The target was a nitroreductase family deazaflavin-dependent oxidoreductase from Chloroflexota.

Target sequence: MWYNPFLSMILHSPLHSLLSGNLLALTYTGRKSGRTYTTPVNYVRDGDHLWATSYRTRTWWRNLCGGVPVSLQLQGRRVQATGQVLEDEVAVAEALSAYLSQVPGWAKYFKVGLKANGQPDHNDLARAAKERVMIQFRLR

Starting nanobody, numbered sequentially: QVQLQESGGGLVQPGGSLRLSCAASGDTYSLNIVGWYRQSPGKQRELVATILSIGSPYHVYSVKGRFTISRENAKNAWYLQMNSLKPEDTGVYYCHAPNFTGESSWGQGTQVTVSS

The two are predicted to dock like this:
Amino acid sequence: MWYNPFLSMILHSPLHSLLSGNLLALTYTGRKSGRTYTTPVNYVRDGDHLWATSYRTRTWWRNLCGGVPVSLQLQGRRVQATGQVLEDEVAVAEALSAYLSQVPGWAKYFKVGLKANGQPDHNDLARAAKERVMIQFRLR
Amino acid sequence: QVQLQESGGGLVQPGGSLRLSCAASGDTYSLNIVGWYRQSPGKQRELVATILSIGSPYHVYSVKGRFTISRENAKNAWYLQMNSLKPEDTGVYYCHAPNFTGESSWGQGTQVTVSS
């Protein structure tokens, strides 16, 4: 259902470098169904960790709670990782601030303004954190 | 769950310096981003600074240039060097760390008082 075969095909092909700078394909196991699903996810890199975000109303991230093994198609390679979720609003706001600091041009899509110094607005981050979770992938 | 303990607060004159320390124990695998917050009298707790595990700091505008956050990953500790202190910096300072299960962890707080 959440699978995009066109995007997944590009990420597994020689064209991955044009799209995969900030996009990966996440393969995870559904907690209720036991089936595997693949979905595209935007990310930023933080050392040997990757960060992604989702609205709290989506269901896919709930399958990653508690430290769950996942497979990522990342920059032309399949890698194994552990997915974990931050739900606490303060922790989410902190991680989202770091996320948007690496991709400030995306701030408008989160309804987060940038201050004159280019930093994400703290009140906007707090508001966004009420609506979102942050997902961390620790690469194997 | 991560447990946190602050230290290093105290009474200091305007223009003075203090160094706050936070020590983390317990399940410390979630310390990829950590921070310092403060609560001034009559106000809500507010962000002061955060730092990523890779050492990239963020400071709010009101303390930029005066405060420096740093961390020692091997010790599960992070610090706030506070220079050129002003009376408006007075408050209780809390360290903060995320948990991947349940609510974030907070220390009990350390008082910083800047006055003549």

All structures and binding outcomes here were computed, not measured.

The first mutant combined the binder replacements I33N and H96Y, and the predicted effect was strongly unfavorable for binding. I33 in CDR1 had rested against target E94, while H96 in CDR3 had hydrogen-bonded to that glutamate and touched target V90. The mutant had no reliable pose. Asparagine offers less nonpolar surface than isoleucine and tyrosine needs more room than histidine, so either could have disturbed this patch. The starting design remained the incumbent.

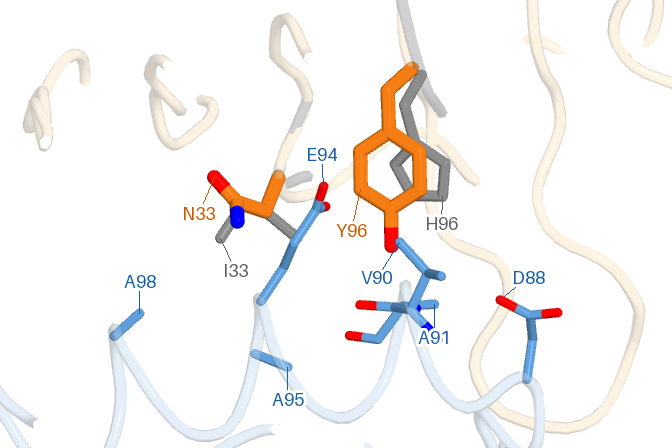
I33N and H96Y overlaid on the earlier pose near target V90 and E94, with old side chains gray, new ones orange and target residues blue. Only one of the repeated predictions is pictured each time, with dashes for its possible hydrogen bonds; only those that persist from model to model count as bonds in the text.

I read the prediction for N32I with P98V as a large loss for binding. Binder N32 had leaned on target W51 and hydrogen-bonded to Q136, while binder P98 had only grazed target L86 and A91. No convincing pose remained. Isoleucine cannot make that side-chain bond, and losing proline may have relaxed CDR3, but their effects could not be separated.

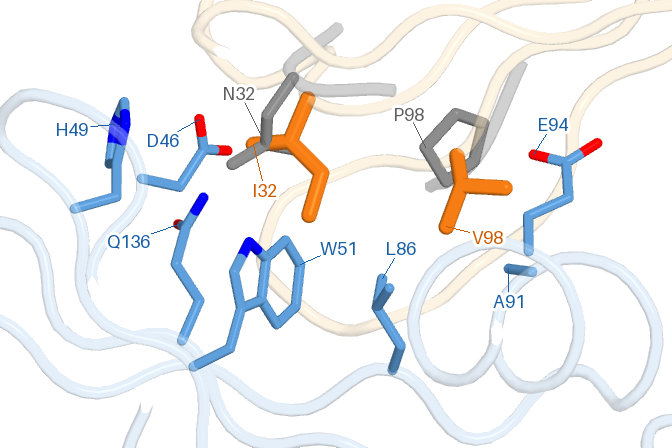
N32I and P98V overlaid on the earlier pose, with target W51, L86, A91 and Q136.

With Y58F and P98F, the modelled association deteriorated. Binder Y58 in CDR2 had lain against target Q119, and the mutant's placement was too uncertain to assign contacts. One replacement removed a hydroxyl and the other put a bulky ring where proline had skimmed the target, so either might have been responsible.

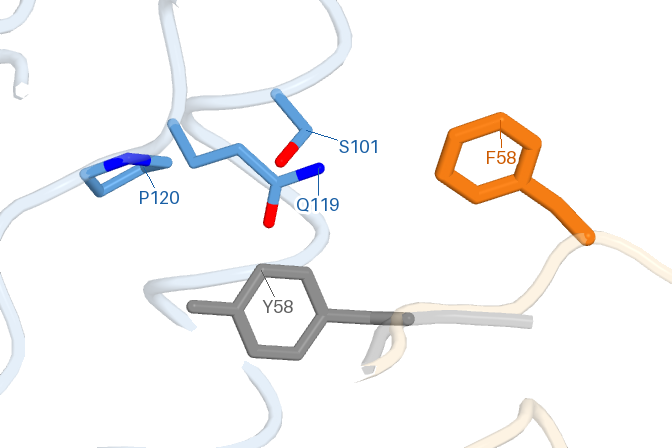
Y58F overlaid on the earlier pose beside target S101, Q119 and P120.

Engineered into the incumbent, T101S tightened predicted binding and was carried forward. Neither threonine nor serine at this CDR3 position kept a steady hold on the target. Elsewhere, binder I33 picked up target A95, while binder L52 let go of target A98. Dropping a methyl group may have let the loop settle differently, though the contacts offered no direct explanation.

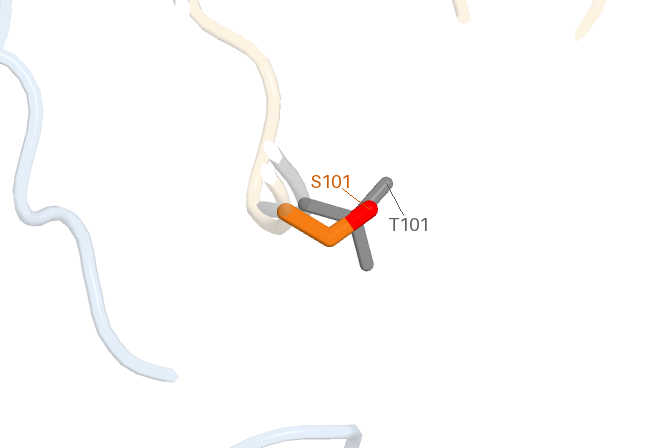
T101S, with no target residue close enough to draw.

The model suggested that I33L with S104F severely hindered recognition of the target. Binder I33 had sat against E94 and A95 on a target helix, and S104 in CDR3 had hydrogen-bonded to target D88 through both backbone and side chain. The mutant could not be placed with confidence. Leucine's different branching may have fitted poorly, or a large ring may have been a bad substitute for a hydroxyl beside aspartate.

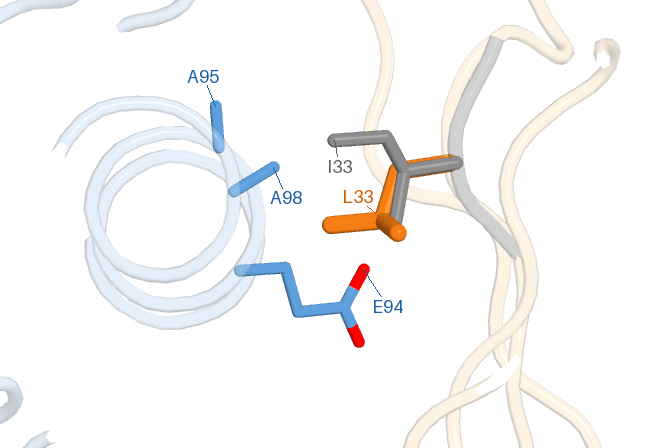
I33L overlaid on the earlier pose near target E94, A95 and A98.

Next came N32D with S104T, whose computed effect was highly unfavorable. No dependable pose replaced the one in which binder N32 bonded to target Q136 and binder S104 to target D88. Both replacements look mild, but aspartate trades a hydrogen-bond donor for a negative charge, and threonine adds a branch beside the backbone. Either could have upset those polar contacts.

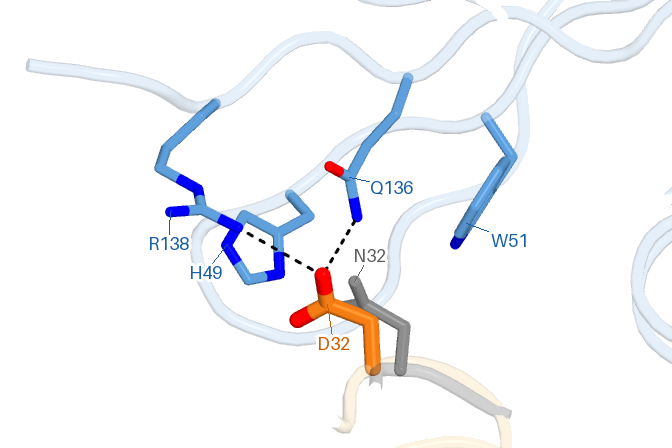
N32D among target H49, W51, Q136 and R138.

As I see it, F100L was a major loss for predicted binding. The phenylalanine in CDR3 had spread across Q84, L86 and Q136 on the target's strands, whereas the leucine mutant found no trustworthy pose. Since this replacement came alone, it suggests that being hydrophobic was not enough here and that the broad, flat ring mattered.

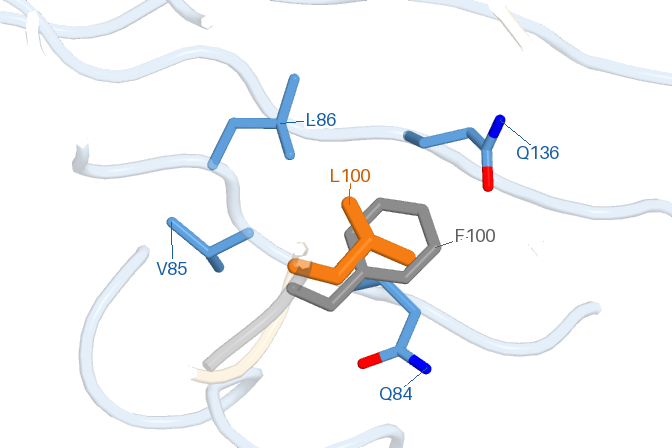
F100L overlaid on the earlier pose by target Q84, V85, L86 and Q136.

With I54G and S56L in CDR2, the predicted association improved, giving a new incumbent. Binder I54 had merely brushed target D46, and S56 had made no lasting contact. Now both G54 and L56 hydrogen-bonded to D46 through their backbones, and the leucine nestled against target D46, A98 and Q102. Glycine may have let the loop curl around the aspartate while leucine filled nearby space, though neither was tested alone.

The pose also shifted. Binder I33 reached target W51 and L86, and binder L52 reached D46. In exchange, binder N32 lost its bond to target Q136, and binder Y37 and Y58 parted from target V90 and Q119, respectively.

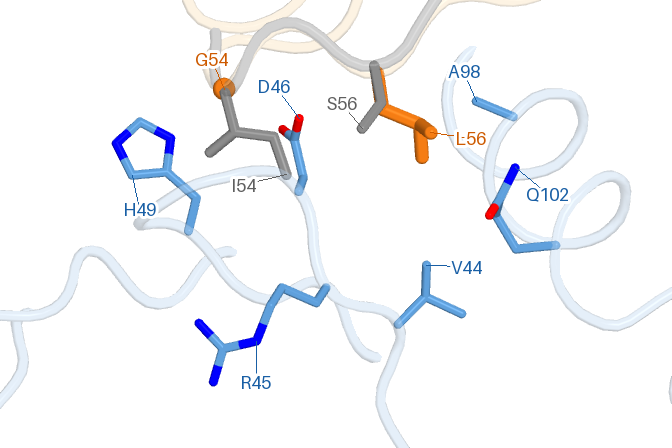
I54G and S56L near target D46, A98 and Q102, with the old binder overlaid on the new pose.

Added to that incumbent, Y29D strengthened modelled binding and was kept. This CDR1 position had no stable target contact before or after, but nearby binder N32 recovered its hydrogen bond to target Q136. Swapping an aromatic ring for a small, charged group may therefore have helped indirectly, by adjusting the loop.

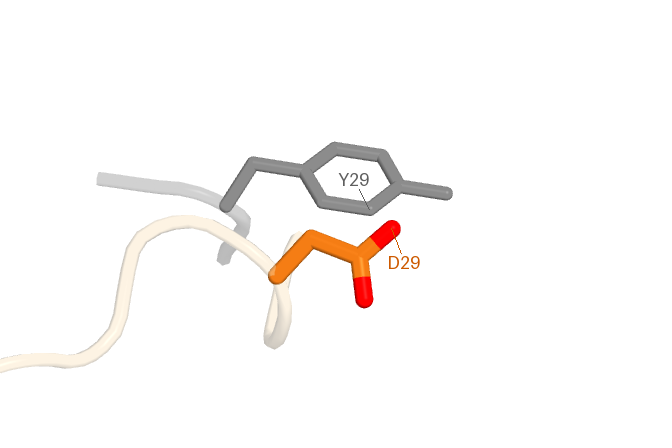
Y29D, with no target residue near enough to show.

According to the model, G54N with G55R greatly impaired recognition. Both binder glycines had offered backbone hydrogen bonds to target D46. N54 instead bonded to the backbone of D46 and to target H49, also touching G47, while R55 hardly reached D46. Some packing appeared elsewhere, including binder V60 on target H122, but losses included the bond from binder S53 to target Q136. The turn probably depended on one or both glycines to present its backbone to the aspartate.

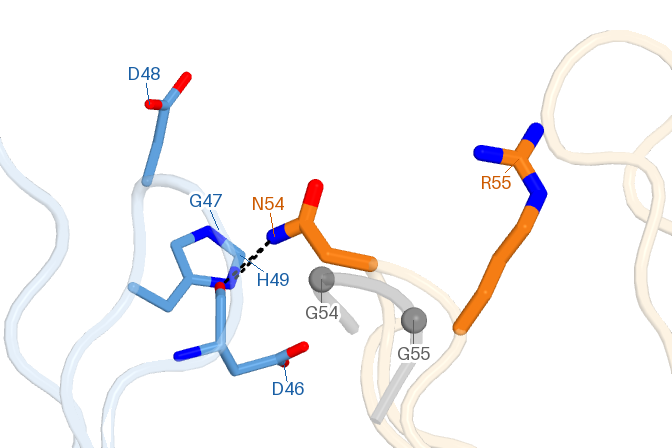
G54N and G55R beside target D46, G47 and H49.

For L31I with N99L, the predicted effect was favorable, and both joined the incumbent. Position 31 in CDR1 still had no consistent target contact, and position 99 in CDR3 still only skimmed target L86. Binder I33 even lost its packing against L86. The contacts did not explain this gain.

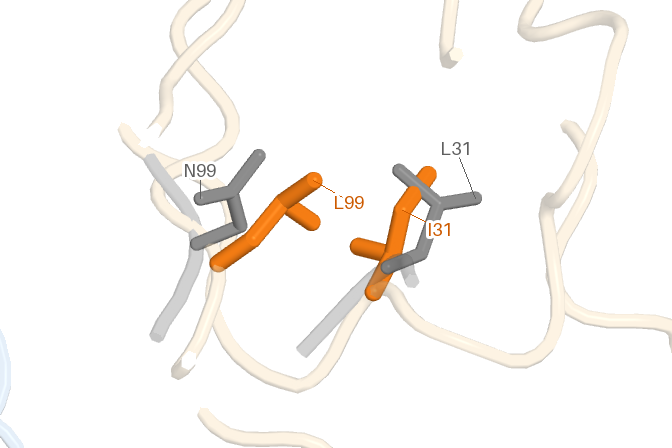
L31I and N99L, with no target residue within drawing range.

P98F then returned alone, and I count it as a heavy predicted loss. The binder's proline had by now settled against A91 on the target helix. Phenylalanine instead met target L23, P40 and N42 in a different pose altogether. The original site plausibly needed a compact residue that constrained the loop, which would also fit the earlier mutants carrying valine or phenylalanine here.

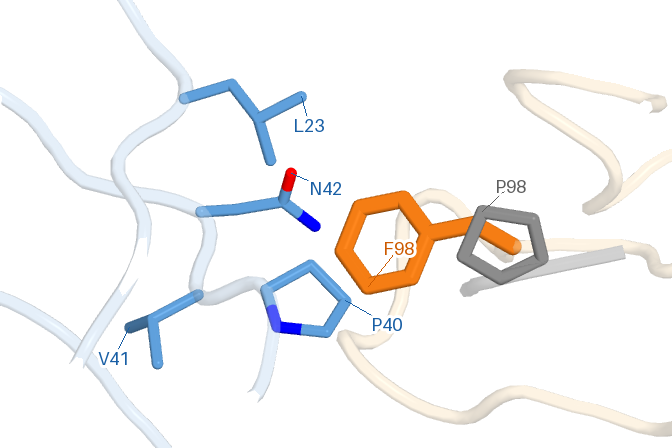
P98F with target L23, P40 and N42, the old binder overlaid on the new pose.

With S53N and F100N, the computed association deteriorated sharply. Binder S53 had hydrogen-bonded to target H49, which N53 only brushed. Binder F100 had covered target Q84, V85, L86 and Q136, whereas N100 scarcely touched Q84 and L86. Losing the ring is a likely contributor, given the F100L result, although the replacement at 53 may have added to the cost.

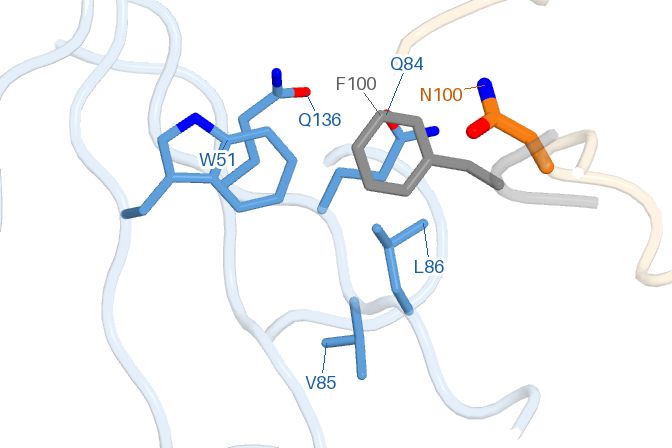
F100N facing target W51, Q84, V85, L86 and Q136.

Built into the incumbent, S53I and P57T tightened predicted binding and were retained. Binder position 53 exchanged its hydrogen bond to target H49 for packing against that histidine, whose ring can suit a nonpolar neighbor. T57, like the proline, only grazed target A98 and S101. Binder Y58 gained target P120 and binder P98 gained E94, while Y58 lost target A98 and binder L52 lost A95. The benefit could have come from the isoleucine, a freer CDR2 backbone, or both.

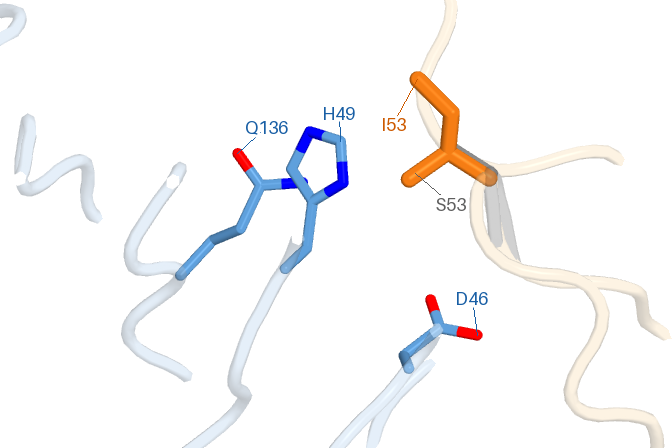
S53I next to target D46, H49 and Q136.

The model indicated that Y58R with P98F badly hindered recognition. Binder Y58 had been lodged against target S97, P120 and L125, hydrogen-bonding to the backbone of P120 and H122, while binder P98 lay on target A91 and E94. No credible pose survived. Flexible, charged arginine may have suited the tyrosine's niche poorly, but P98F had already been costly alone, so arginine's share was unclear.

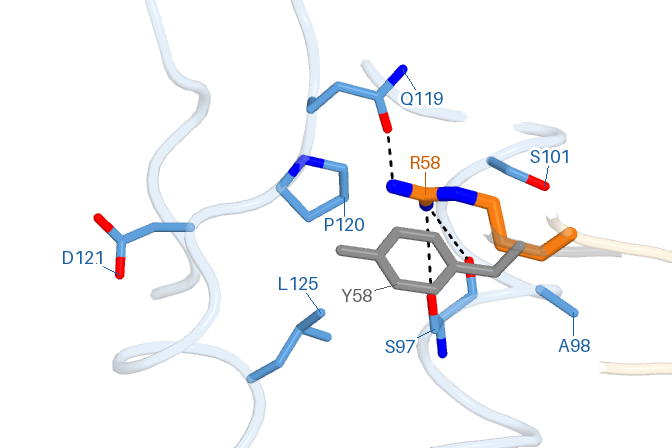
Y58R amid target S97, P120, D121 and L125.

For N32Q, the predicted effect was roughly neutral, and the incumbent stayed. Glutamine kept asparagine's hydrogen bond to target Q136, although binder F100 lost contact with target W51. Position 32 apparently tolerated a longer side chain that preserved the amide.

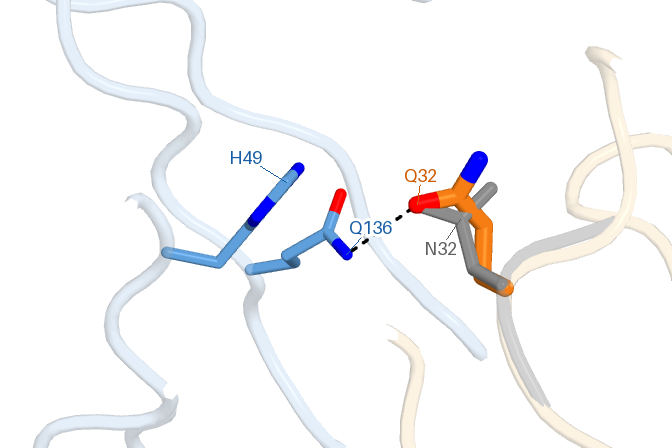
N32Q alongside target H49 and Q136.

To my eye, L56H with T57Q was essentially a non-event for modelled binding, and neither was adopted. Binder H56 retained leucine's backbone bond to target D46 and its packing against D46 and Q102, adding hydrogen bonds to Q102 and the backbone of target R45. Binder Q57 remained peripheral. The new bonds may only have repaid the cost of taking polar groups out of water.

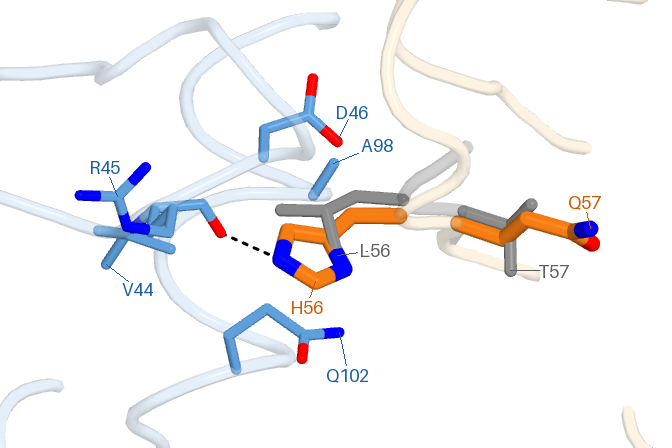
L56H and T57Q near target R45, D46, A98 and Q102.

The best design carried Y29D, L31I, S53I, I54G, S56L, P57T, N99L and T101S. It had a confidently modelled interface and was predicted to bind far better than the starting nanobody.

Final sequence: QVQLQESGGGLVQPGGSLRLSCAASGDTDSINIVGWYRQSPGKQRELVATILIGGLTYHVYSVKGRFTISRENAKNAWYLQMNSLKPEDTGVYYCHAPLFSGESSWGQGTQVTVSS

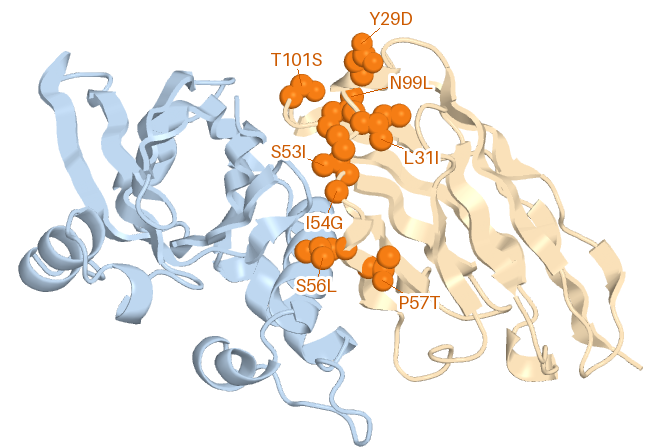
The whole final complex, with the target pale blue, the binder pale orange and side chains that differ from the start as orange spheres.

For this target, the predictions favor a binder with an aromatic ring at 100, covering target W51, Q84, V85, L86 and Q136, and an amide at 32 to bond with Q136. They favor surrounding target E94 with snug packing from binder I33, T50 and P98, plus hydrogen bonds from Y37 and H96. In CDR2, they favor glycines at 54 and 55 in a turn whose backbone holds target D46, with binder L52 and I53 packed alongside and either leucine or histidine at 56. Binder Y58 supplies both packing and hydrogen bonds around target P120.

The predictions argue against a bulky ring at binder position 98 and against giving up the ring at 100. Paired replacements also suggest caution about filling in the glycine turn, removing the amide at 32, or altering the residues around target E94. Extra hydrogen bonds did not guarantee stronger predicted binding, while loop positions with little or no target contact were worth exploring.